User: An isoleucine on a target loop is met by side chains from both chains of my antibody Fv. The target is a Kazal-like domain-containing protein from a Crocinitomicaceae bacterium.

Target sequence: MKVLKSTLLGIATLIGIVSSCDKQKNNCVDTPTANSANCIDSTLIDLTGACIEVYDPVCGCNGETYSNSCHATTYGGVTSYTNGECCD

Starting Fv: VH: QVQLQQSGAELARPGASVKLSCKASGYTFTKYAISWVKQRTGQGLEWIGENHINPDIIYHNEKFRGKATLTADKSSSTAYVQLSSLTSEDSAVYFCARLDHSGGWDYWGQGTLVTVSA VL: DVLMTQTPLSLPVSLGDQASISCRSSQSLLNRDGKNYLEWYLQKPGQSPKLLIYKASNRFSGVPDRFSGSGSGTDFTLKISRVEAEDLGVYYCFQQSYLPLTFGGGTKLEIK

Modelled complex:
Amino acid sequence: MKVLKSTLLGIATLIGIVSSCDKQKNNCVDTPTANSANCIDSTLIDLTGACIEVYDPVCGCNGETYSNSCHATTYGGVTSYTNGECCD
Amino acid sequence: QVQLQQSGAELARPGASVKLSCKASGYTFTKYAISWVKQRTGQGLEWIGENHINPDIIYHNEKFRGKATLTADKSSSTAYVQLSSLTSEDSAVYFCARLDHSGGWDYWGQGTLVTVSA
Amino acid sequence: DVLMTQTPLSLPVSLGDQASISCRSSQSLLNRDGKNYLEWYLQKPGQSPKLLIYKASNRFSGVPDRFSGSGSGTDFTLKISRVEAEDLGVYYCFQQSYLPLTFGGGTKLEIK
């Protein structure tokens, strides 16, 4: 994950990994609410469409982290997303 | 059969704006992204940004944010880059290129020369 | 920004020679899906760049099999098994794993 370069700054040495993974403050974002009646709009999906392959993550309204906004919309059909990885 | 036809050369004064076009034909415009690439005379290539088209999502090179504005017109199958507040450093050839689903930019326009001179 | 360093900057060859061009990235280009989003382009004088290799090692349609790409992570190589006159020009490596997308500085393949 791209955010790993700064999120491991937390004190993994004192409490152990499990505590860090579960409760640590991180750079994740809350799952947004859908702007439409349904989070997924299947008419947005085009699995033959071309998307940039860059890692620039977004959190979809379905609680899934996508590698970028193109993947969220064109491959995932997500109608609403926030920049950043979803919180666990 | 796939073509990206770019607009003609531009001669502009410092401080002006120009809008370059890239007309696509021979494929379904909304299924592919269009990137823009700058090349100053005798120099290398710089990526400006990419327009996904549908939905209209723009990926920016921060170096060009504020300088270059990417848009597209789905009805005419045309992508645009507008260059604002021109300086001599903006004098270059500007290419558009289509992103293929399998990877890479498989088709390129012929390039548009922009010359900025006082 | 991911820096893409190409060596050599100029590669003089005789026709029929084998040529090898190196590209090194300042960060690993290996994506979470196990693929390296590294490409090679050739630009002949007065022309637009043309795609040769994508995802480090896949030849684009119509590219002769004398071109091959290899490498992973931070070190990548383009090889031309027997250079022909039509292969002369400037070769660029390019990454699309991280924003901004970045090119190498180019390697000019020219006659010795």
């Amino acid at each position: 994950m791209k955010v790993l370069k700064s999120t491991l700054l937390g004190i993994a040495t004192l409490i152990g990994i499990v505590s860090s993974c579960d409760k640590q403050k991180n750079n994740c974002v809350d799952t947004p609410t859908a702007n439409s009646a349904n989070c997924i709009d299947s008419t947005l999906i085009d699995l033959t469409g071309a998307c940039i392959e860059v890692y620039d993550p977004v959190c979809g309204c379905n609680g899934e982290t996508y590698s970028n906004s193109c993947h969220a919309t064109t491959y995932g059909g997500v109608t609403s997303y926030t920049n950043g990885e979803c919180c666990d | 059969q796939v073509q990206l036809q770019q607009s003609g050369a531009e001669l502009a004064r410092p401080g002006a704006s120009v809008k370059l076009s890239c007309k696509a034909s021979g494929y379904t415009f909304t299924k592919y992204a269009i990137s823009w690439v700058k090349q100053r005379t005798g120099q290398g290539l710089e990526w400006i940004g990419e327009n996904h088209i549908n939905p209209d999502i723009i990926y920016h090179n921060e170096k060009f944010r504020g300088k270059a504005t990417l848009t597209a017109d789905k009805s005419s199958s045309t992508a645009y880059v507008q260059l604002s507040s021109l300086t001599s450093e903006d004098s270059a050839v500007y290419f558009c290129a289509r992103l293929d689903h399998s990877g890479g930019w498989d088709y390129w326009g012929q390039g548009t020369l922009v010359t900025v001179s006082a | 920004d991911v820096l893409m360093t190409q060596t050599p900057l100029s590669l003089p060859v005789s026709l029929g020679d084998q040529a090898s061009i190196s590209c090194r990235s300042s960060q690993s280009l290996l994506n979470r899906d196990g693929k390296n989003y590294l490409e090679w382009y050739l630009q002949k004088p007065g022309q637009s760049p043309k795609l040769l290799i994508y995802k480090a090692s896949n030849r684009f349609s119509g590219v002769p099999d004398r071109f091959s790409g290899s490498g992973s992570g931070t070190d990548f190589t383009l090889k031309i098994s027997r250079v022909e006159a039509e292969d002369l020009g400037v070769y660029y490596c390019f990454q699309q794993s991280y924003l901004p997308l970045t090119f190498g500085g180019g390697t000019k393949l020219e006659i010795k």

How does the antibody sit?

Expert: That isoleucine is I52. The antibody follows the loop from D46 to D56 and reaches the helix bearing S69, C70, T73 and T74. Every structure and binding effect here is computed, not measured. Numbering is sequential along each chain; antibody residues carry VH or VL, and unprefixed residues are the target's. Each mutant is compared with the baseline, the best design so far.

User: What does VH H52D do?

Expert: The histidine, in CDR-H2, hydrogen-bonds to T74 and the A50 backbone and rests against C70. The mutation is predicted to weaken binding. Aspartate keeps only the C70 contact, probably being too short to make replacement bonds.

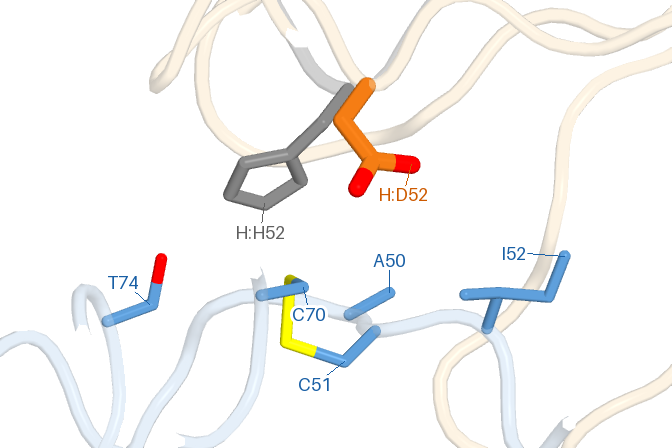
VH H52D near A50, C70 and T74, with the old side chain gray, the new one orange and target residues blue. In every panel, a dashed line is a polar contact in that particular model; the text counts only contacts that most of the models share.

User: And VH D100N + VL S97E?

Expert: VH D100 grazes A50, while VL S97 bonds to Y55 backbone to backbone. The pair comes out behind in the prediction. Both contacts survive, but VL N31 loses its hydrogen bond to the E53 backbone. Added negative charge may suit this acidic loop poorly, though neither mutation is tested alone.

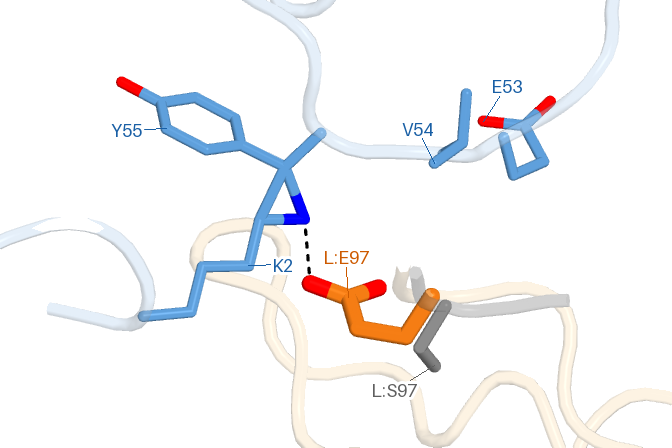
VL S97E beside E53, V54 and Y55.

User: What about VH H52D + VL Y37F?

Expert: The histidine bonds to A50 and T74, and VL Y37, in CDR-L1, lies against E53. This mutant is predicted to weaken binding. Phenylalanine still meets E53, but both histidine bonds go, as does the VL N31 bond. The aspartate, unfavorable alone, could account for the result.

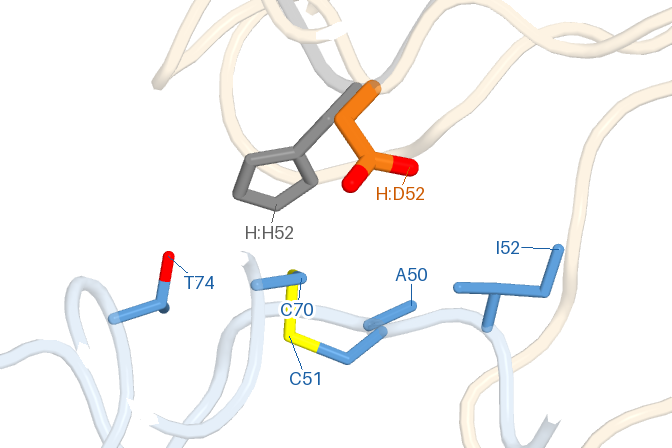
VH H52D among A50, I52, C70 and T74.

User: How does VH K31R + VL S97V fare?

Expert: VH K31, in CDR-H1, forms a salt bridge with D46, a hydrogen bond to T48 and a backbone bond with A50; VL S97 holds the Y55 backbone. The mutant falls behind in the prediction. All those contacts persist, but VL Q96 loses its backbone bond with V54. The branched valine might shift CDR-L3, although arginine could also contribute.

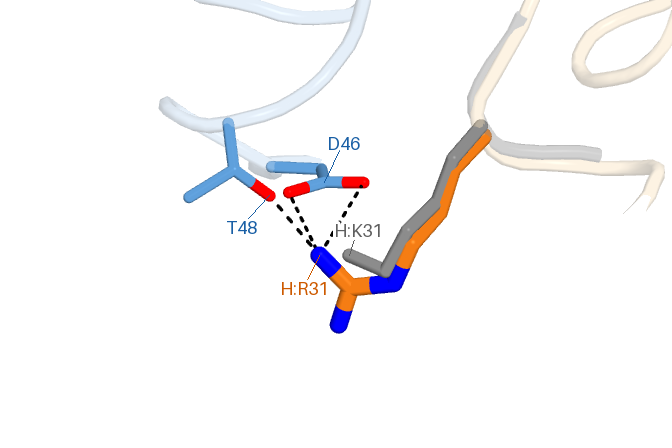
VH K31R with D46 and T48.

User: What happens with VH H52E?

Expert: This again replaces the histidine that touches A50, C70 and T74. It is predicted to strengthen binding and becomes the baseline. Glutamate gives up the histidine's bonds, but hydrogen-bonds to the I52 backbone and lies against I52 and C70. VH Y59 also gains contacts with V54 and the S69 backbone. One carbon longer than aspartate, glutamate probably reaches a backbone NH that the shorter acid cannot.

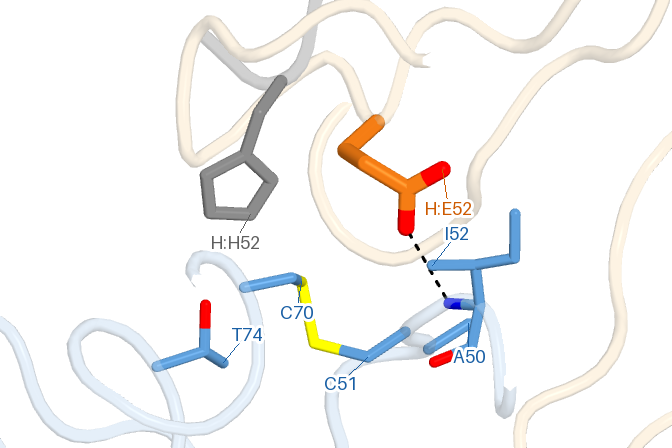
VH H52E among A50, I52, C70 and T74.

User: From there, VH E52H + VH D106A?

Expert: The glutamate holds I52 and C70, whereas VH D106, in CDR-H3, has no lasting target contact. The pair comes out far behind in the prediction. Histidine regains T74, but the I52 backbone bond disappears, along with the bond between VH K31 and A50. Alanine might also unsettle CDR-H3, which the contacts cannot establish.

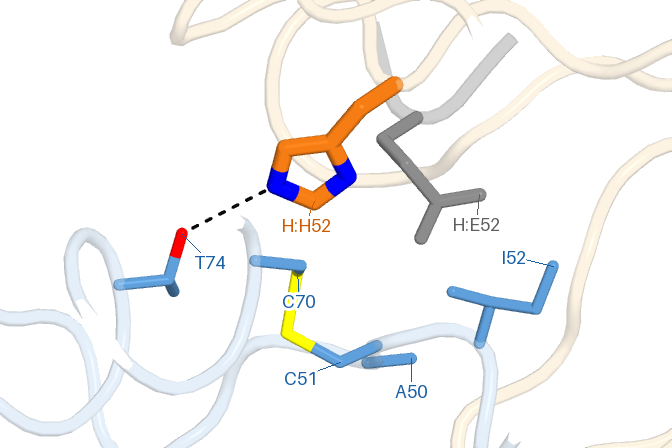
VH E52H near I52, C70 and T74.

User: And VL R32M + VL Y37F?

Expert: VL R32 lies against Y55, hydrogen-bonds to it and forms a salt bridge with E85; VL Y37 touches E53. Predicted binding is essentially unchanged, so the baseline stays. Methionine makes no stable contact, while phenylalanine keeps E53. The arginine's exposed polar contacts may be worth little, since water competes for them.

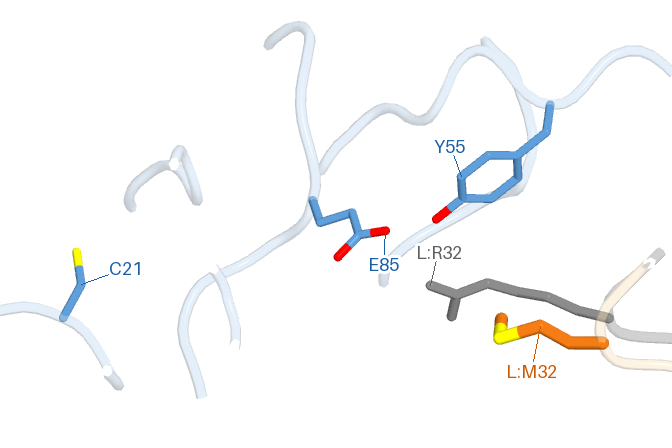
VL R32M with Y55 and E85.

User: What does VL L101G do?

Expert: This CDR-L3 leucine covers I52 and V54. Removing it is predicted to weaken binding. Glycine touches neither, and although VH W47 now meets I52, that apparently cannot replace the lost hydrophobic packing.

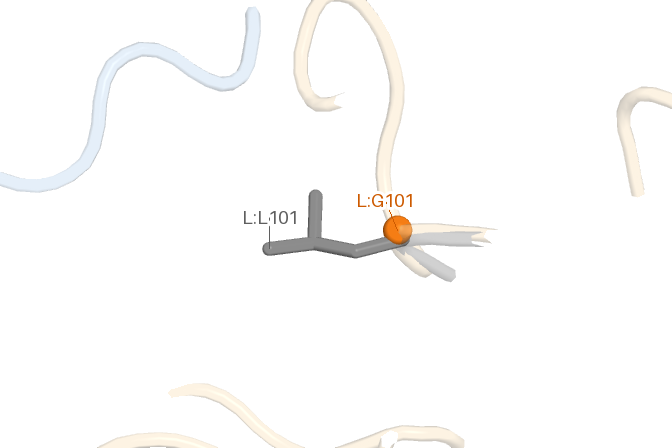
VL L101G, with the old binder laid onto the new pose and no target residue close enough to draw.

User: What about VL R32P + VL D33Y?

Expert: The arginine engages Y55 and E85, while VL D33 has no steady partner in this baseline. The mutant comes out ahead in the prediction, and both mutations are carried forward. Proline rests on Y55, and the new tyrosine on Y55 and S67. VL Y98 joins them at Y55, and VL Y37 gains a hydrogen bond to E53. Surrounding Y55 with rings plausibly buries more surface, though the credit cannot be divided.

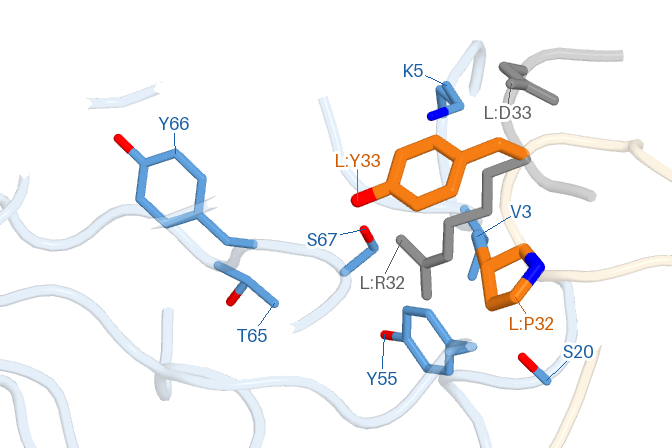
VL R32P + VL D33Y near Y55, T65, Y66 and S67.

User: How about VL Y98K + VL L101I?

Expert: VL Y98 touches Y55, and VL L101 now touches V54. The prediction is about level, leaving the baseline in place. Isoleucine preserves the V54 contact, lysine merely brushes V54, and VL Y33 leaves S67. The ring at VL 98 seems dispensable here, and isoleucine probably supplies the bulk that glycine lacked.

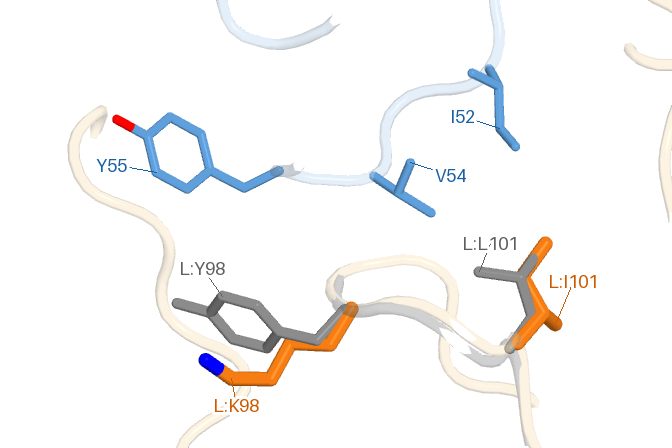
VL Y98K + VL L101I with I52, V54 and Y55.

User: What happens with VH E52D?

Expert: The glutamate bonds to the I52 backbone and contacts I52 and C70. Shortening it is predicted to weaken binding. Only C70 remains in contact, and VH H101 loses a bond to the G49 backbone. Since the charge is the same, reach is the likely difference.

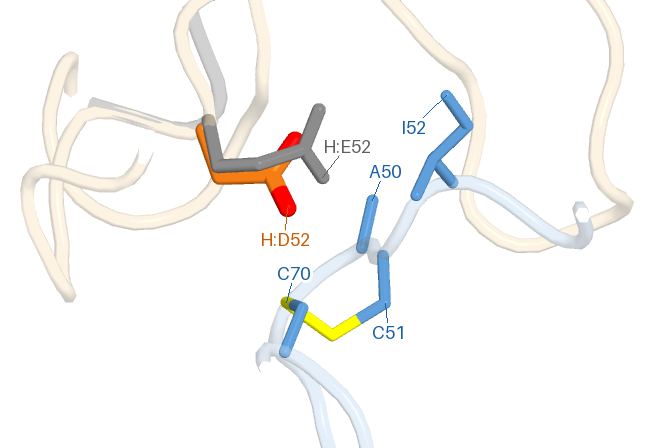
VH E52D near A50, C51, I52 and C70.

User: And VL Y33E + VL L99Y?

Expert: VL Y33 lies on Y55 and S67, and VL L99 on V54 and D56. In the prediction, this pair comes out behind. Glutamate abandons Y55 and scarcely reaches S67, while the new tyrosine keeps V54 but not D56. Losing cover over Y55 is a plausible cause, though either mutation could be responsible.

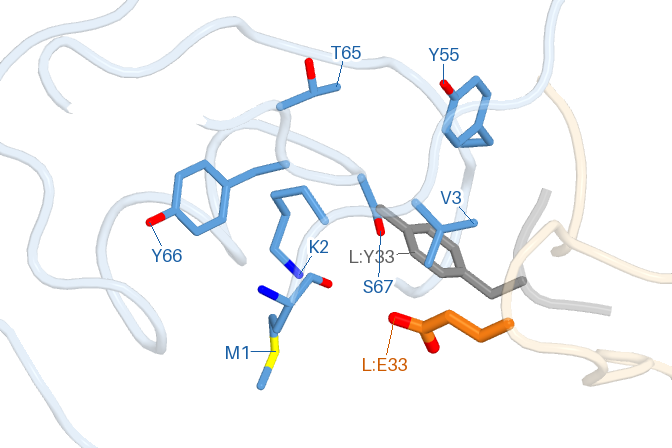
VL Y33E near Y55, T65, Y66 and S67.

User: How does VH E50L + VH E52M fare?

Expert: Both glutamates touch I52, and VH E52 also contacts C70 and bonds to the I52 backbone. The swap is predicted to weaken binding. Leucine keeps I52 and methionine meets C51, I52 and C70, but the backbone bond is gone, as is the bond from VL Y37 to E53. Hydrophobic contact apparently cannot substitute for a well-placed hydrogen-bond acceptor, although the leucine's share is unknown.

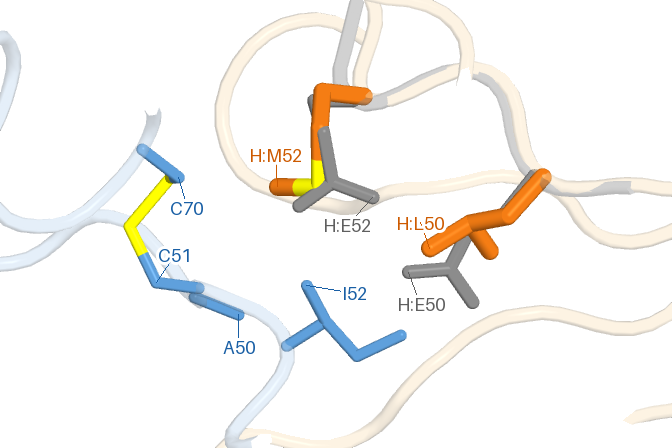
VH E50L + VH E52M beside A50, C51, I52 and C70.

User: What about VH K31Y + VL Y98M?

Expert: The lysine engages D46, T48 and the A50 backbone, and VL Y98 touches Y55. This mutant is predicted to weaken binding greatly. The new tyrosine retains A50 and rests against D46, but loses the salt bridge and the T48 bond; methionine only grazes V54. Because another mutant tolerates losing VL Y98, the missing positive charge is the likelier cause, though it is not isolated.

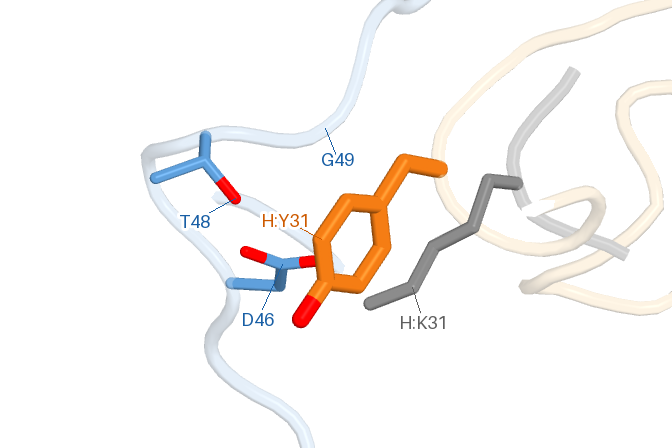
VH K31Y with D46, T48 and G49.

User: And VH D100E + VL Y37I?

Expert: VH D100 skims A50, while VL Y37 touches and hydrogen-bonds to E53. Predicted binding holds about steady, and neither mutation is kept. Glutamate remains marginal, and isoleucine touches E53 without the bond, suggesting that the tyrosine's hydroxyl adds little.

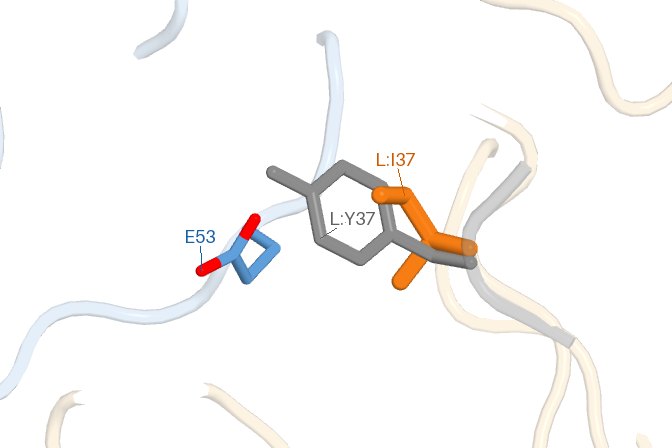
VL Y37I beside E53.

User: What does VH E52H do alone?

Expert: It replaces the glutamate holding I52 and C70, and comes out behind in the prediction. Histidine keeps C70 and bonds to T74 but misses I52, again pointing to the value of the backbone bond. The setback is smaller than with VH D106A included, hinting that the alanine has its own cost, though the baselines differ.

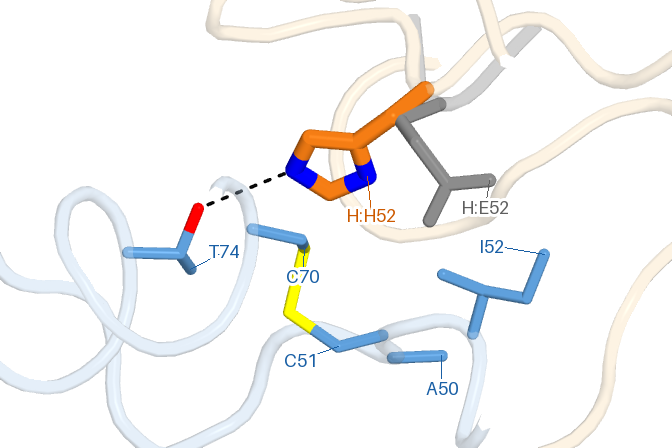
VH E52H among A50, I52, C70 and T74.

User: How about VH A33G + VH N54G?

Expert: VH A33 has no persistent contact, and VH N54 only brushes T74. The pair is predicted to strengthen binding and becomes the baseline. Neither glycine contacts the target steadily, yet VH L99, VL Q96 and VL L101 all gain contact with I52. Extra room or flexibility may let that isoleucine settle more deeply, an indirect effect attributable to neither glycine alone.

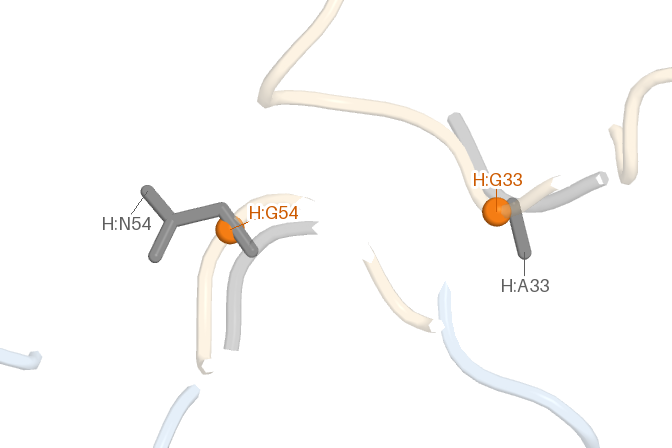
VH A33G + VH N54G, with no target residue close enough to draw.

User: Which design is best overall?

Expert: The one carrying VH A33G + VH H52E + VH N54G + VL R32P + VL D33Y. It comes out far ahead of the start in the prediction, with a confidently modelled interface.

Final Fv: VH: QVQLQQSGAELARPGASVKLSCKASGYTFTKYGISWVKQRTGQGLEWIGENEIGPDIIYHNEKFRGKATLTADKSSSTAYVQLSSLTSEDSAVYFCARLDHSGGWDYWGQGTLVTVSA VL: DVLMTQTPLSLPVSLGDQASISCRSSQSLLNPYGKNYLEWYLQKPGQSPKLLIYKASNRFSGVPDRFSGSGSGTDFTLKISRVEAEDLGVYYCFQQSYLPLTFGGGTKLEIK

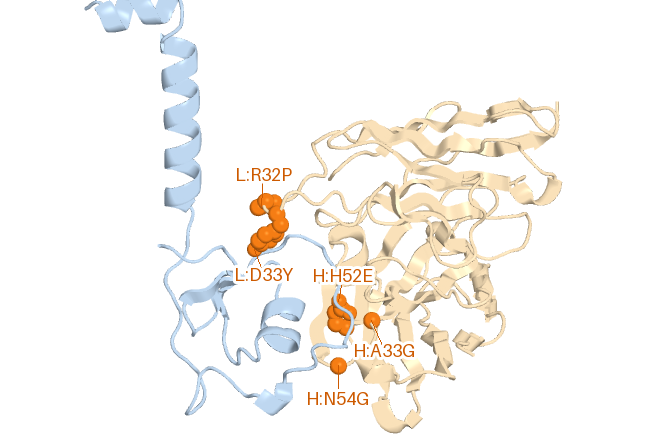
The final complex, with the target pale blue, the binder pale orange and side chains that differ from the start as orange spheres.

User: So what does this target want from a binder?

Expert: The predictions favor enclosing I52 and V54 while satisfying the loop's backbone. The clearest preferences are glutamate at VH 52, long enough to reach the I52 backbone, and a bulky aliphatic side chain at VL 101. VH Y59 and VH L99 complete the enclosure, and VL Q96 and VL S97 pair with the target backbone, although their side-chain needs are untested or unresolved.

Paired mutations suggest keeping lysine at VH 31 for D46 and T48, proline and tyrosine at VL 32 and 33 around Y55, and glycines at VH 33 and 54. VL 37 and VL 98 appear more tolerant.

The predictions argue against aspartate or histidine at VH 52 and glycine at VL 101. Less certainly, they disfavor making VH 50 and 52 both hydrophobic, removing the charge at VH 31 or VH 106, placing an acid at VL 33, or replacing VL S97 with glutamate or valine.